Designing a minibinder for a Paenibacillus oxidoreductase domain

How does a small protein grip a surface that is part extended strand and part helix? The strand offers backbone groups that need hydrogen-bond partners, while the helix offers greasy side chains. That is the problem posed by our target, an oxidoreductase molybdopterin-binding domain-containing protein from Paenibacillus. Every structure here is a computed model, and every outcome is a prediction rather than a measurement.

The target sequence is: MEIHVHDELNGAATFSVQEIAALAPGHFPITERVEGVSGKAFDWLSWYKAWCERQQGAPARIPTHLQVEAADEFQATVPWNQLDKALFLYAQENGEPLKKGFPIRLYVPDGSSECLNVKSVVAIRVLYDGAAGDEATYGYKNMVTPDELFKTIKK

The 88-residue starting binder is: GRRYRVEMIIRVDGEVVAREVLEIVVEPGVPIQFSPQVKHASRETQKRIIELIIEILAYVVAGEIPLDRENVFERDGITITATVYRLN

Folding the sequences together gives this model.
């Protein structure tokens, strides 16, 4: 399971769990920020700074949103100003891969909804245009066919 | 196939939590994709919103929804106001 990072200004890369965690300058027990959850985490904003340095040096603009997508196609889009305590949980306390939320899980302490604590993140997008607005939003991607819809009515 | 624009305003307990605009084509084997991006709604409420949208889309595909006017669908504190335009 790989994590795909796409930064609208700084490019794209694909990481294993080990690789994405290694880019972070520090790691800490998630209990420092999230009560009742165990495991190892890294700080999102610190990760982003390290990512920018790897890609091209200092960032030219401040991002407007972090967007994550889960393996089950749940998405969350979070305004950058809500990310001060945001983190990714990436491993159990003993260093083994997560049992729940694999490969990594976003937590947004002080976020507007626990739906922002997205499990099984496989895509991360950094946005700069502000089109998503000032509030965090989230939802599943859905797909239906006309045949399925006809069955819904003809019950 | 028939083409529609479906505009939806989604409310939970009177508060607008999402706006969705779809352009769809009713053709065999062509899936309809949608992803209501909500604020202030639990995962359970999101599932109920999706179920109601599916019901609305079923009426659109069946050709059984009045066009060019607001249609109100209500269930369990969720209100969706749908306006459907035929594009062809």
């Amino acid at each position: 399971m790989e994590i795909h990072v796409h930064d609208e200004l700084n490019g794209a890369a694909t990481f294993s769990v080990q690789e994405i965690a290694a880019l972070a300058p520090g790691h800490f027990p998630i209990t420092e920020r999230v009560e009742g959850v165990s495991g190892k985490a890294f700080d999102w904003l610190s990760w982003y700074k390290a990512w920018c340095e790897r890609q091209q040096g200092a960032p030219a603009r401040i991002p407007t949103h972090l967007q994550v997508e889960a393996a089950d196609e749940f998405q969350a889009t979070v305004p950058w100003n809500q990310l001060d305590k945001a983190l990714f949980l990436y491993a159990q306390e003993n260093g083994e891969p997560l049992k729940k939320g694999f490969p990594i899980r976003l937590y947004v302490p002080d976020g507007s909804s626990e739906c922002l604590n997205v499990k099984s993140v496989v895509a991360i997008r950094v946005l700069y245009d502000g089109a998503a607005g000032d509030e965090a939003t989230y939802g599943y991607k859905n797909m239906v066919t006309p045949d399925e819809l006809f069955k819904t009515i003809k019950k | 196939g028939r083409r529609y624009r479906v505009e939806m305003i989604i409310r939970v307990d009177g508060e607008v939590v999402a706006r969705e605009v779809l352009e769809i084509v009713v053709e065999p084997g062509v899936p309809i994709q949608f992803s209501p991006q909500v604020k202030h709604a639990s995962r359970e409420t999101q599932k109920r919103i999706i179920e109601l949208i599916i019901e609305i889309l079923a009426y659109v595909v069946a050709g059984e929804i009045p066009l060019d006017r607001e249609n109100v669908f209500e269930r369990d504190g969720i209100t969706i106001t749908a306006t459907v335009y035929r594009l062809n």

Initially, the binder's third strand pairs with target Asn142 and Val144, the following loop meets target Tyr138, and its first helix reaches target Leu149 and Ile153. Substitutions are always in the binder, and every residue named with a number above 64 is the target's.

The first trial is A41D+Q46I. Binder Ala41, in the loop, makes a backbone hydrogen bond to target Tyr138, and Gln46, in the helix, rests against that tyrosine. Predicted affinity rises, and both substitutions carry forward. Asp41 hydrogen-bonds to target Ser113 and touches Cys115 and Tyr138, while Ile46 covers Tyr138 through Tyr140. Either the polar anchor or the wider nonpolar contact could be responsible.

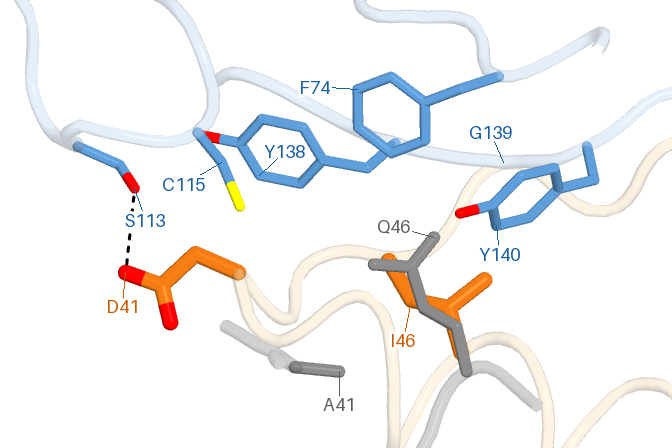
A41D+Q46I near target Ser113, Cys115 and Tyr138, with old side chains gray, new ones orange and target residues blue. Each close-up shows one of several predicted models, with close polar atoms joined by dashes; only those that persist from model to model count as bonds in the text.

Next comes P31L+D41S. Binder Pro31 lies against target Met143, and Asp41 bonds to Ser113. The pair underperforms the best design so far in silico. Leu31 still meets Met143, but Ser41 makes no lasting contact, suggesting that serine is too short to serve as an anchor.

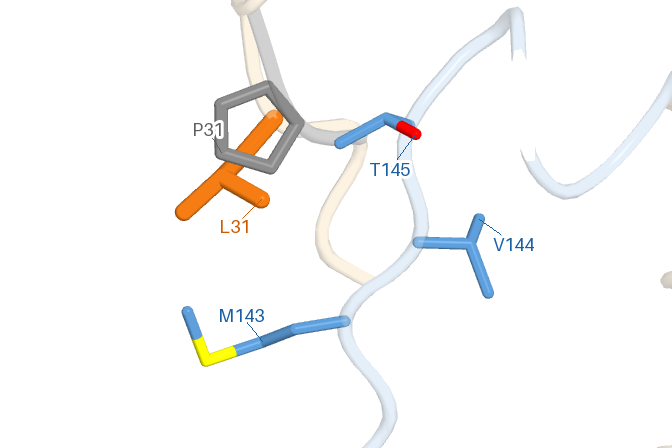
P31L beside target Met143, Val144 and Thr145.

F34R+K39I replaces a strand residue that pairs with target Asn142 and a loop lysine that forms a salt bridge with Glu135. The predicted effect is strongly negative. No reliable complex emerges, so blaming the lost ring or the lost charge pair would be conjecture.

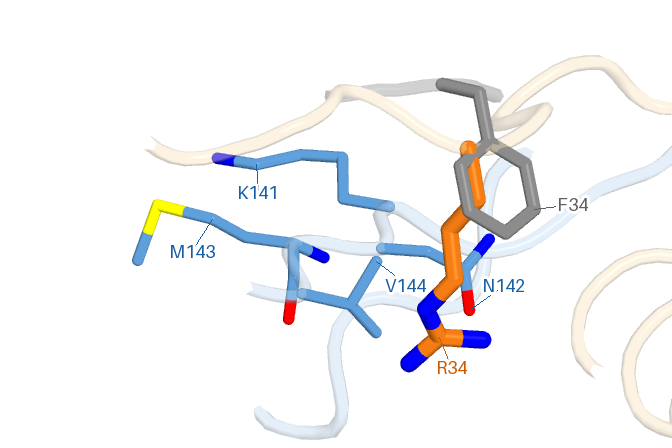
F34R laid onto the earlier pose, near target Asn142 and Val144.

In F34Q+K47M, the same phenylalanine changes along with helix residue Lys47, which leans on target Tyr140. Predicted affinity falls sharply. Met47 preserves that contact, and Gln34 keeps the strand pairing but loses a second hydrogen bond to Asn142. The ring may help seat the strand.

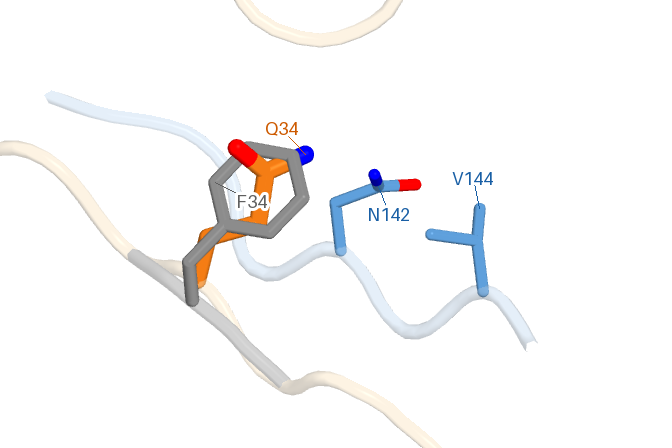
F34Q beside target Asn142 and Val144.

E27L+Q37I alters two binder loop residues: Glu27 grazes target Pro146, and Gln37 hydrogen-bonds to Gln75 and Thr77. This is expected to be a much weaker binder. Its placement is uncertain, but an isoleucine side chain cannot make those bonds, which may contribute.

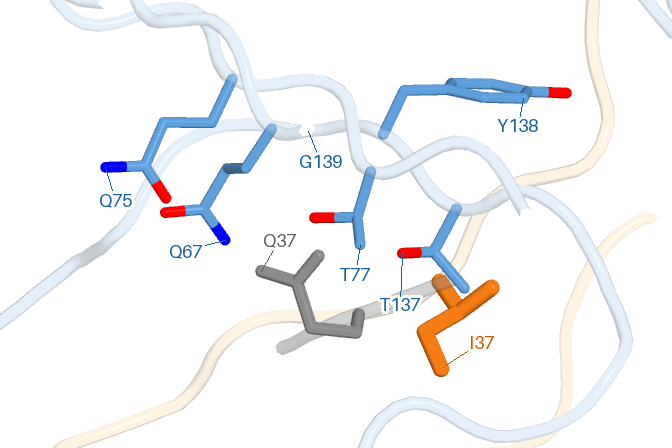
Q37I near target Gln75, Thr77 and Tyr138.

With E27D+I32P, Glu27 changes alongside Ile32, whose backbone pairs with target Val144. The combination is expected to hurt badly, and it yields no convincing bound arrangement. Proline lacks an amide hydrogen and constrains the backbone, so it plausibly disrupts the strand.

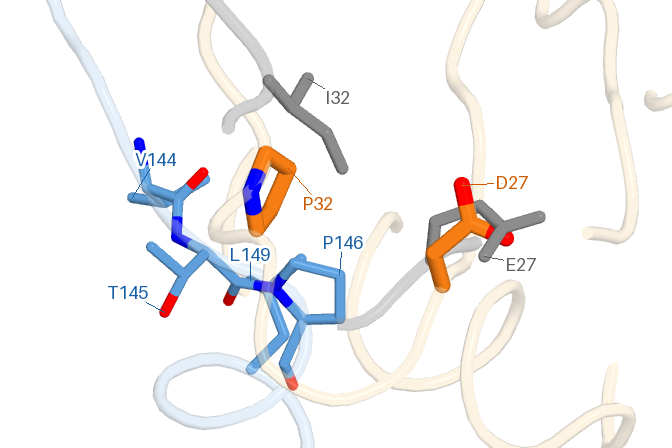
E27D+I32P laid onto the earlier pose, near target Val144 and Pro146.

E27W+L57D takes the glutamate near target Pro146 and a helix leucine that contacts Leu149. The predicted effect is negative. Trp27 stays peripheral, while Asp57 still meets Leu149, probably at a cost for holding a charge against hydrocarbon.

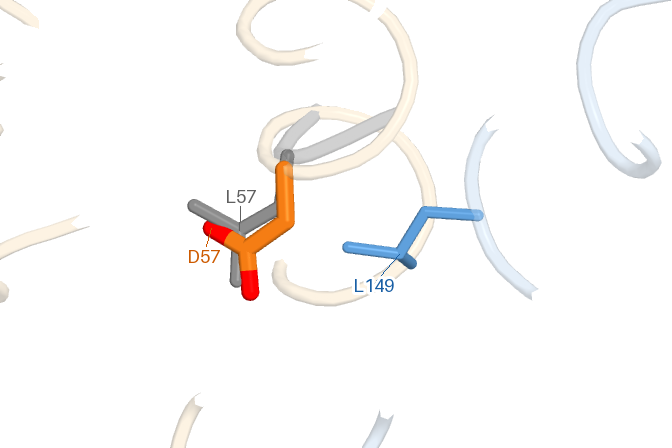
L57D beside target Leu149.

Now consider I46M+L57M, at helix positions covering target Tyr138 through Tyr140 and Leu149, respectively. Predicted affinity falls steeply. Both methionines retain those contacts, but binder Gln37 loses its bonds to Gln75 and Thr77. Flexible side chains may fit less snugly, though the contacts do not fully explain so large a drop.

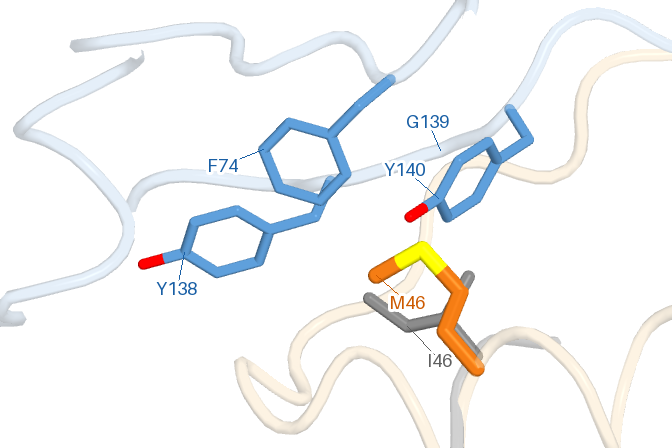
I46M among target Phe74, Tyr138 and Tyr140.

I32K+L57I changes the strand residue paired with target Val144 and the leucine against Leu149. It underperforms severely in silico, with no dependable pose to inspect. Lysine may be unwelcome in these nonpolar surroundings, but the branched isoleucine could also matter.

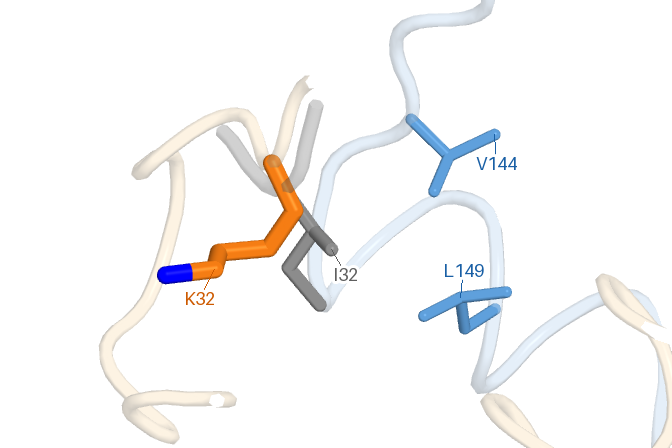
I32K laid onto the earlier pose, near target Val144 and Leu149.

The next trial is D41N+A58L. Binder Asp41 bonds to target Ser113, and Ala58 nestles among Leu149, Thr152 and Ile153. A weaker binder is expected. Asn41 loses steady contact, as serine did, hinting that the carboxylate matters beyond its length. Leu58 keeps Leu149 and Ile153, but neighboring helix contacts disappear, perhaps through crowding.

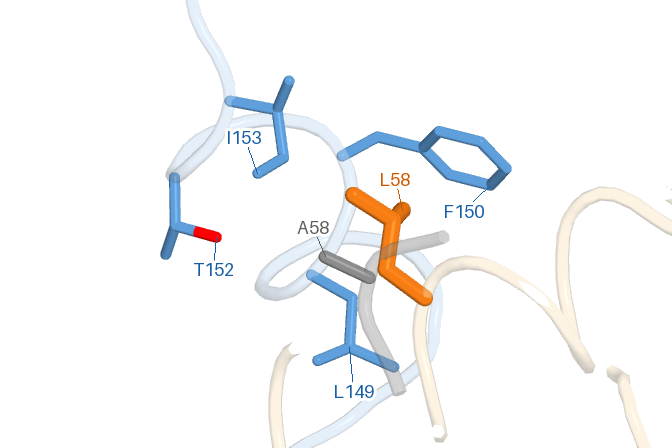
A58L among target Leu149, Thr152 and Ile153.

I32N+K47A replaces the binder's partners for target Val144 and Tyr140. Predicted affinity falls. Asn32 maintains the backbone pairing, but Ala47 scarcely reaches Tyr140, and binder Ile50 and Ile54 lose contacts. Looser helix packing is a possible cause.

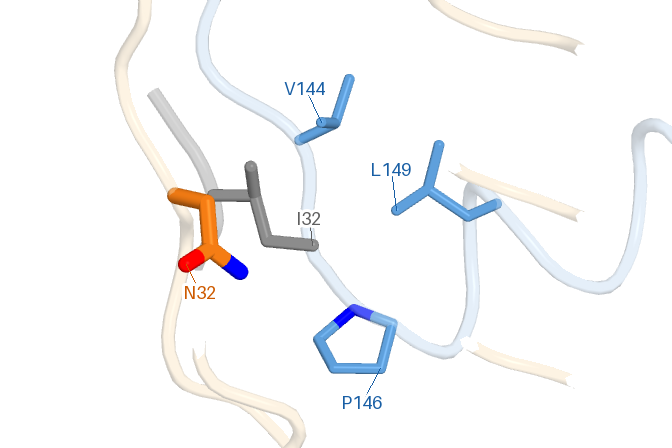
I32N near target Val144, Pro146 and Leu149.

In F34L+A62I, Phe34 starts against target Asn142, while helix residue Ala62 only brushes Phe150 and Ile153. The predicted effect is large and negative. Ile62 gains contact with both, yet Leu34 loses the same hydrogen bond that glutamine did. Hydrophobicity alone may not be enough at position 34.

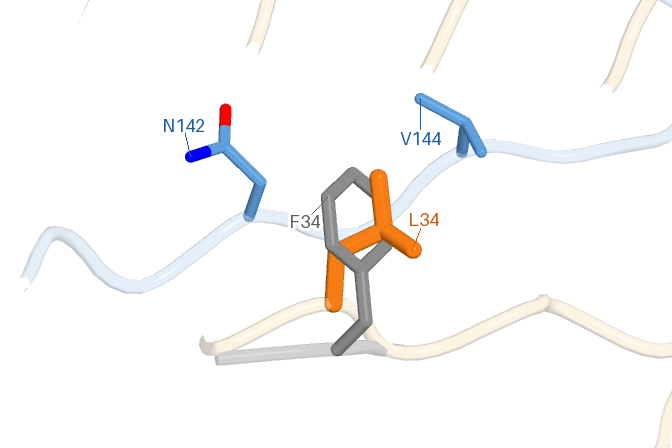
F34L beside target Asn142 and Val144.

V30Y+Y59R changes a loop valine at the fringe of target Pro146 and a helix tyrosine resting on Ile153. Predicted affinity is about the same, and neither substitution is kept. Tyr30 remains marginal and Arg59 hardly meets Ile153, so that contact appears dispensable.

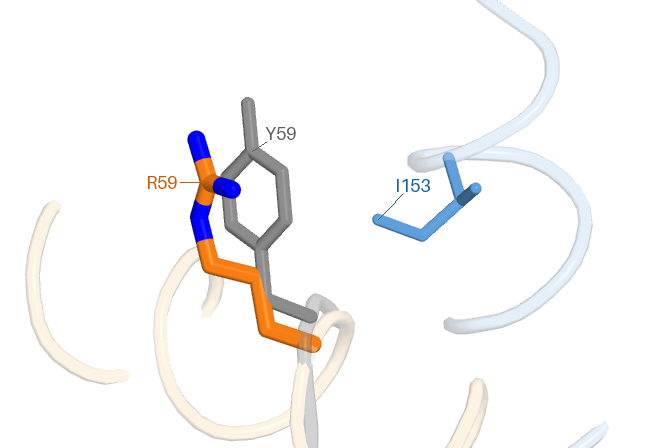
Y59R beside target Ile153.

S35W+Q37N returns to the binder loop, where Ser35 hydrogen-bonds to target Gln75 and the Tyr140 backbone, and Gln37 to Gln75 and Thr77. It is expected to hurt greatly. The model cannot place this binder with confidence; tryptophan may be too bulky, or asparagine too short.

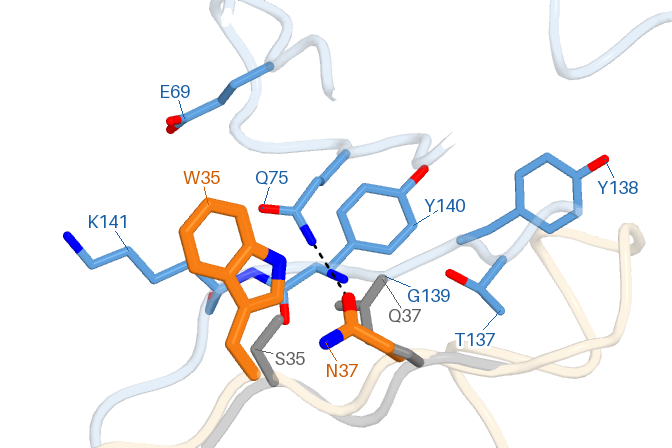
S35W+Q37N near target Gln75, Tyr140 and Lys141.

E27Y+K47Y puts tyrosines where glutamate skims target Pro146 and lysine lies along Tyr140. The variant underperforms in silico. Tyr27 adds no firm contact and Tyr47 loses Tyr140, suggesting that a slender chain suits this spot better than a ring.

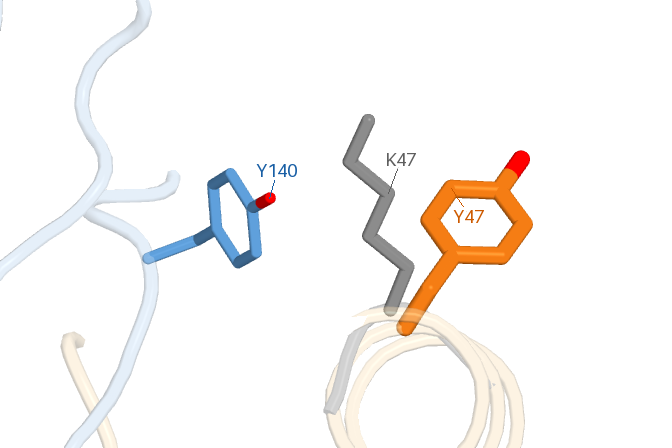
K47Y beside target Tyr140.

In Q33E+A58G, strand residue Gln33 touches target Met143, and Ala58 sits against Leu149, Thr152 and Ile153. The pair outperforms the best design so far in silico, and both substitutions carry forward. Glu33 keeps Met143. Gly58 makes little contact, but binder Ile54 shifts from Val144 to Leu149 and Thr152, and Val26 meets Pro146, although Ser35 loses its bond to Gln75. Removing a methyl group may let the helix settle differently, though the new charge could also contribute.

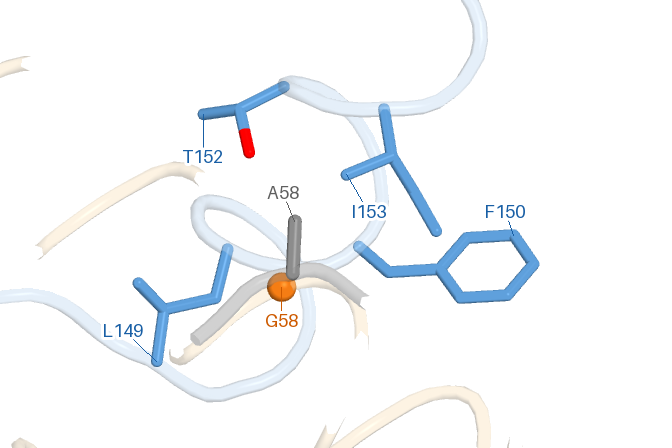
A58G among target Leu149, Thr152 and Ile153.

On that background comes S35N+H40R. Binder Ser35 now only grazes target Gln75 and Tyr140 through Asn142, and His40 brushes Tyr138. The predicted effect is negative. Asn35 bonds to Gln75 and the Tyr140 backbone, and Arg40 stays marginal, but Gln37 loses Gln75 and Asp41 loses Ser113. The new bonds seem not to repay those lost.

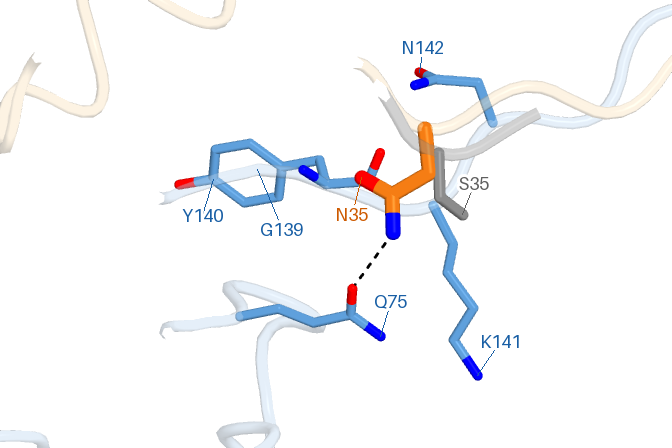
S35N near target Gln75, Tyr140 and Lys141.

R43H+A62L alters both ends of the binder helix. Arg43 forms a salt bridge with target Asp72 and lies against Phe74, while Ala62 now contacts Phe150. Predicted affinity falls a long way. His43 keeps Phe74 and bonds to Tyr140, and Leu62 adds Ile153, but the salt bridge is gone and binder Ile54 leaves Leu149. Lost charge or added bulk could explain it.

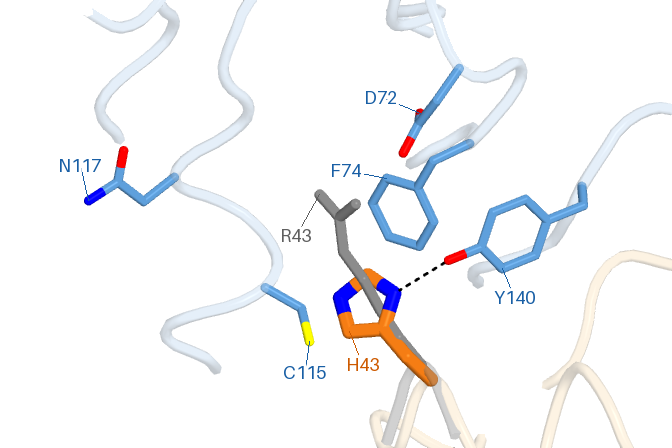
R43H near target Asp72, Phe74 and Tyr140.

The best design overall carries Q33E+A41D+Q46I+A58G and is expected to be a much stronger binder than the start, with a confidently modeled interface. Its sequence is: GRRYRVEMIIRVDGEVVAREVLEIVVEPGVPIEFSPQVKHDSRETIKRIIELIIEILGYVVAGEIPLDRENVFERDGITITATVYRLN

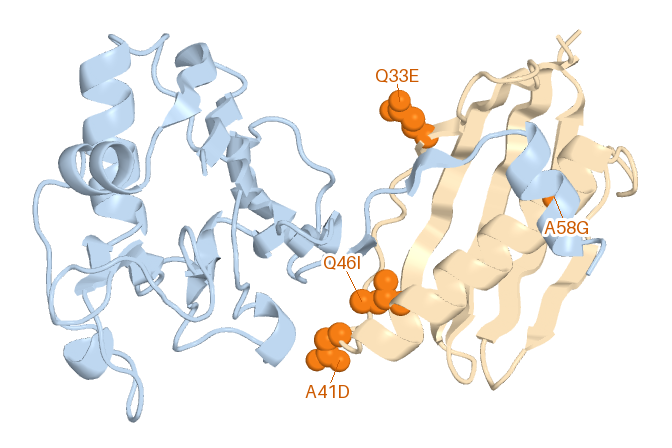
The final complex, with the target pale blue, the binder pale orange and side chains that differ from the start as orange spheres.

So what does this target want? The predictions favor a binder strand whose positions 32 and 34 pair with target Val144 and Asn142, with isoleucine and phenylalanine as their side chains. In the loop they favor polar groups with the reach of Gln37, for target Gln75 and Thr77, and Asp41, for Ser113. Along the binder helix they favor Arg43 opposite target Asp72, Ile46 and Lys47 against the Tyr138 to Tyr140 stretch, nonpolar Ile54 and Leu57 against Leu149, and small residues at 58 and 62.

Because substitutions came in pairs, each individual preference is an inference. With that caution, the predictions argue against proline or polar side chains at 32, replacing the ring at 34, a charge at 57, and bulk at 35, 58 or 62. They also discourage adding contacts at the expense of existing polar anchors.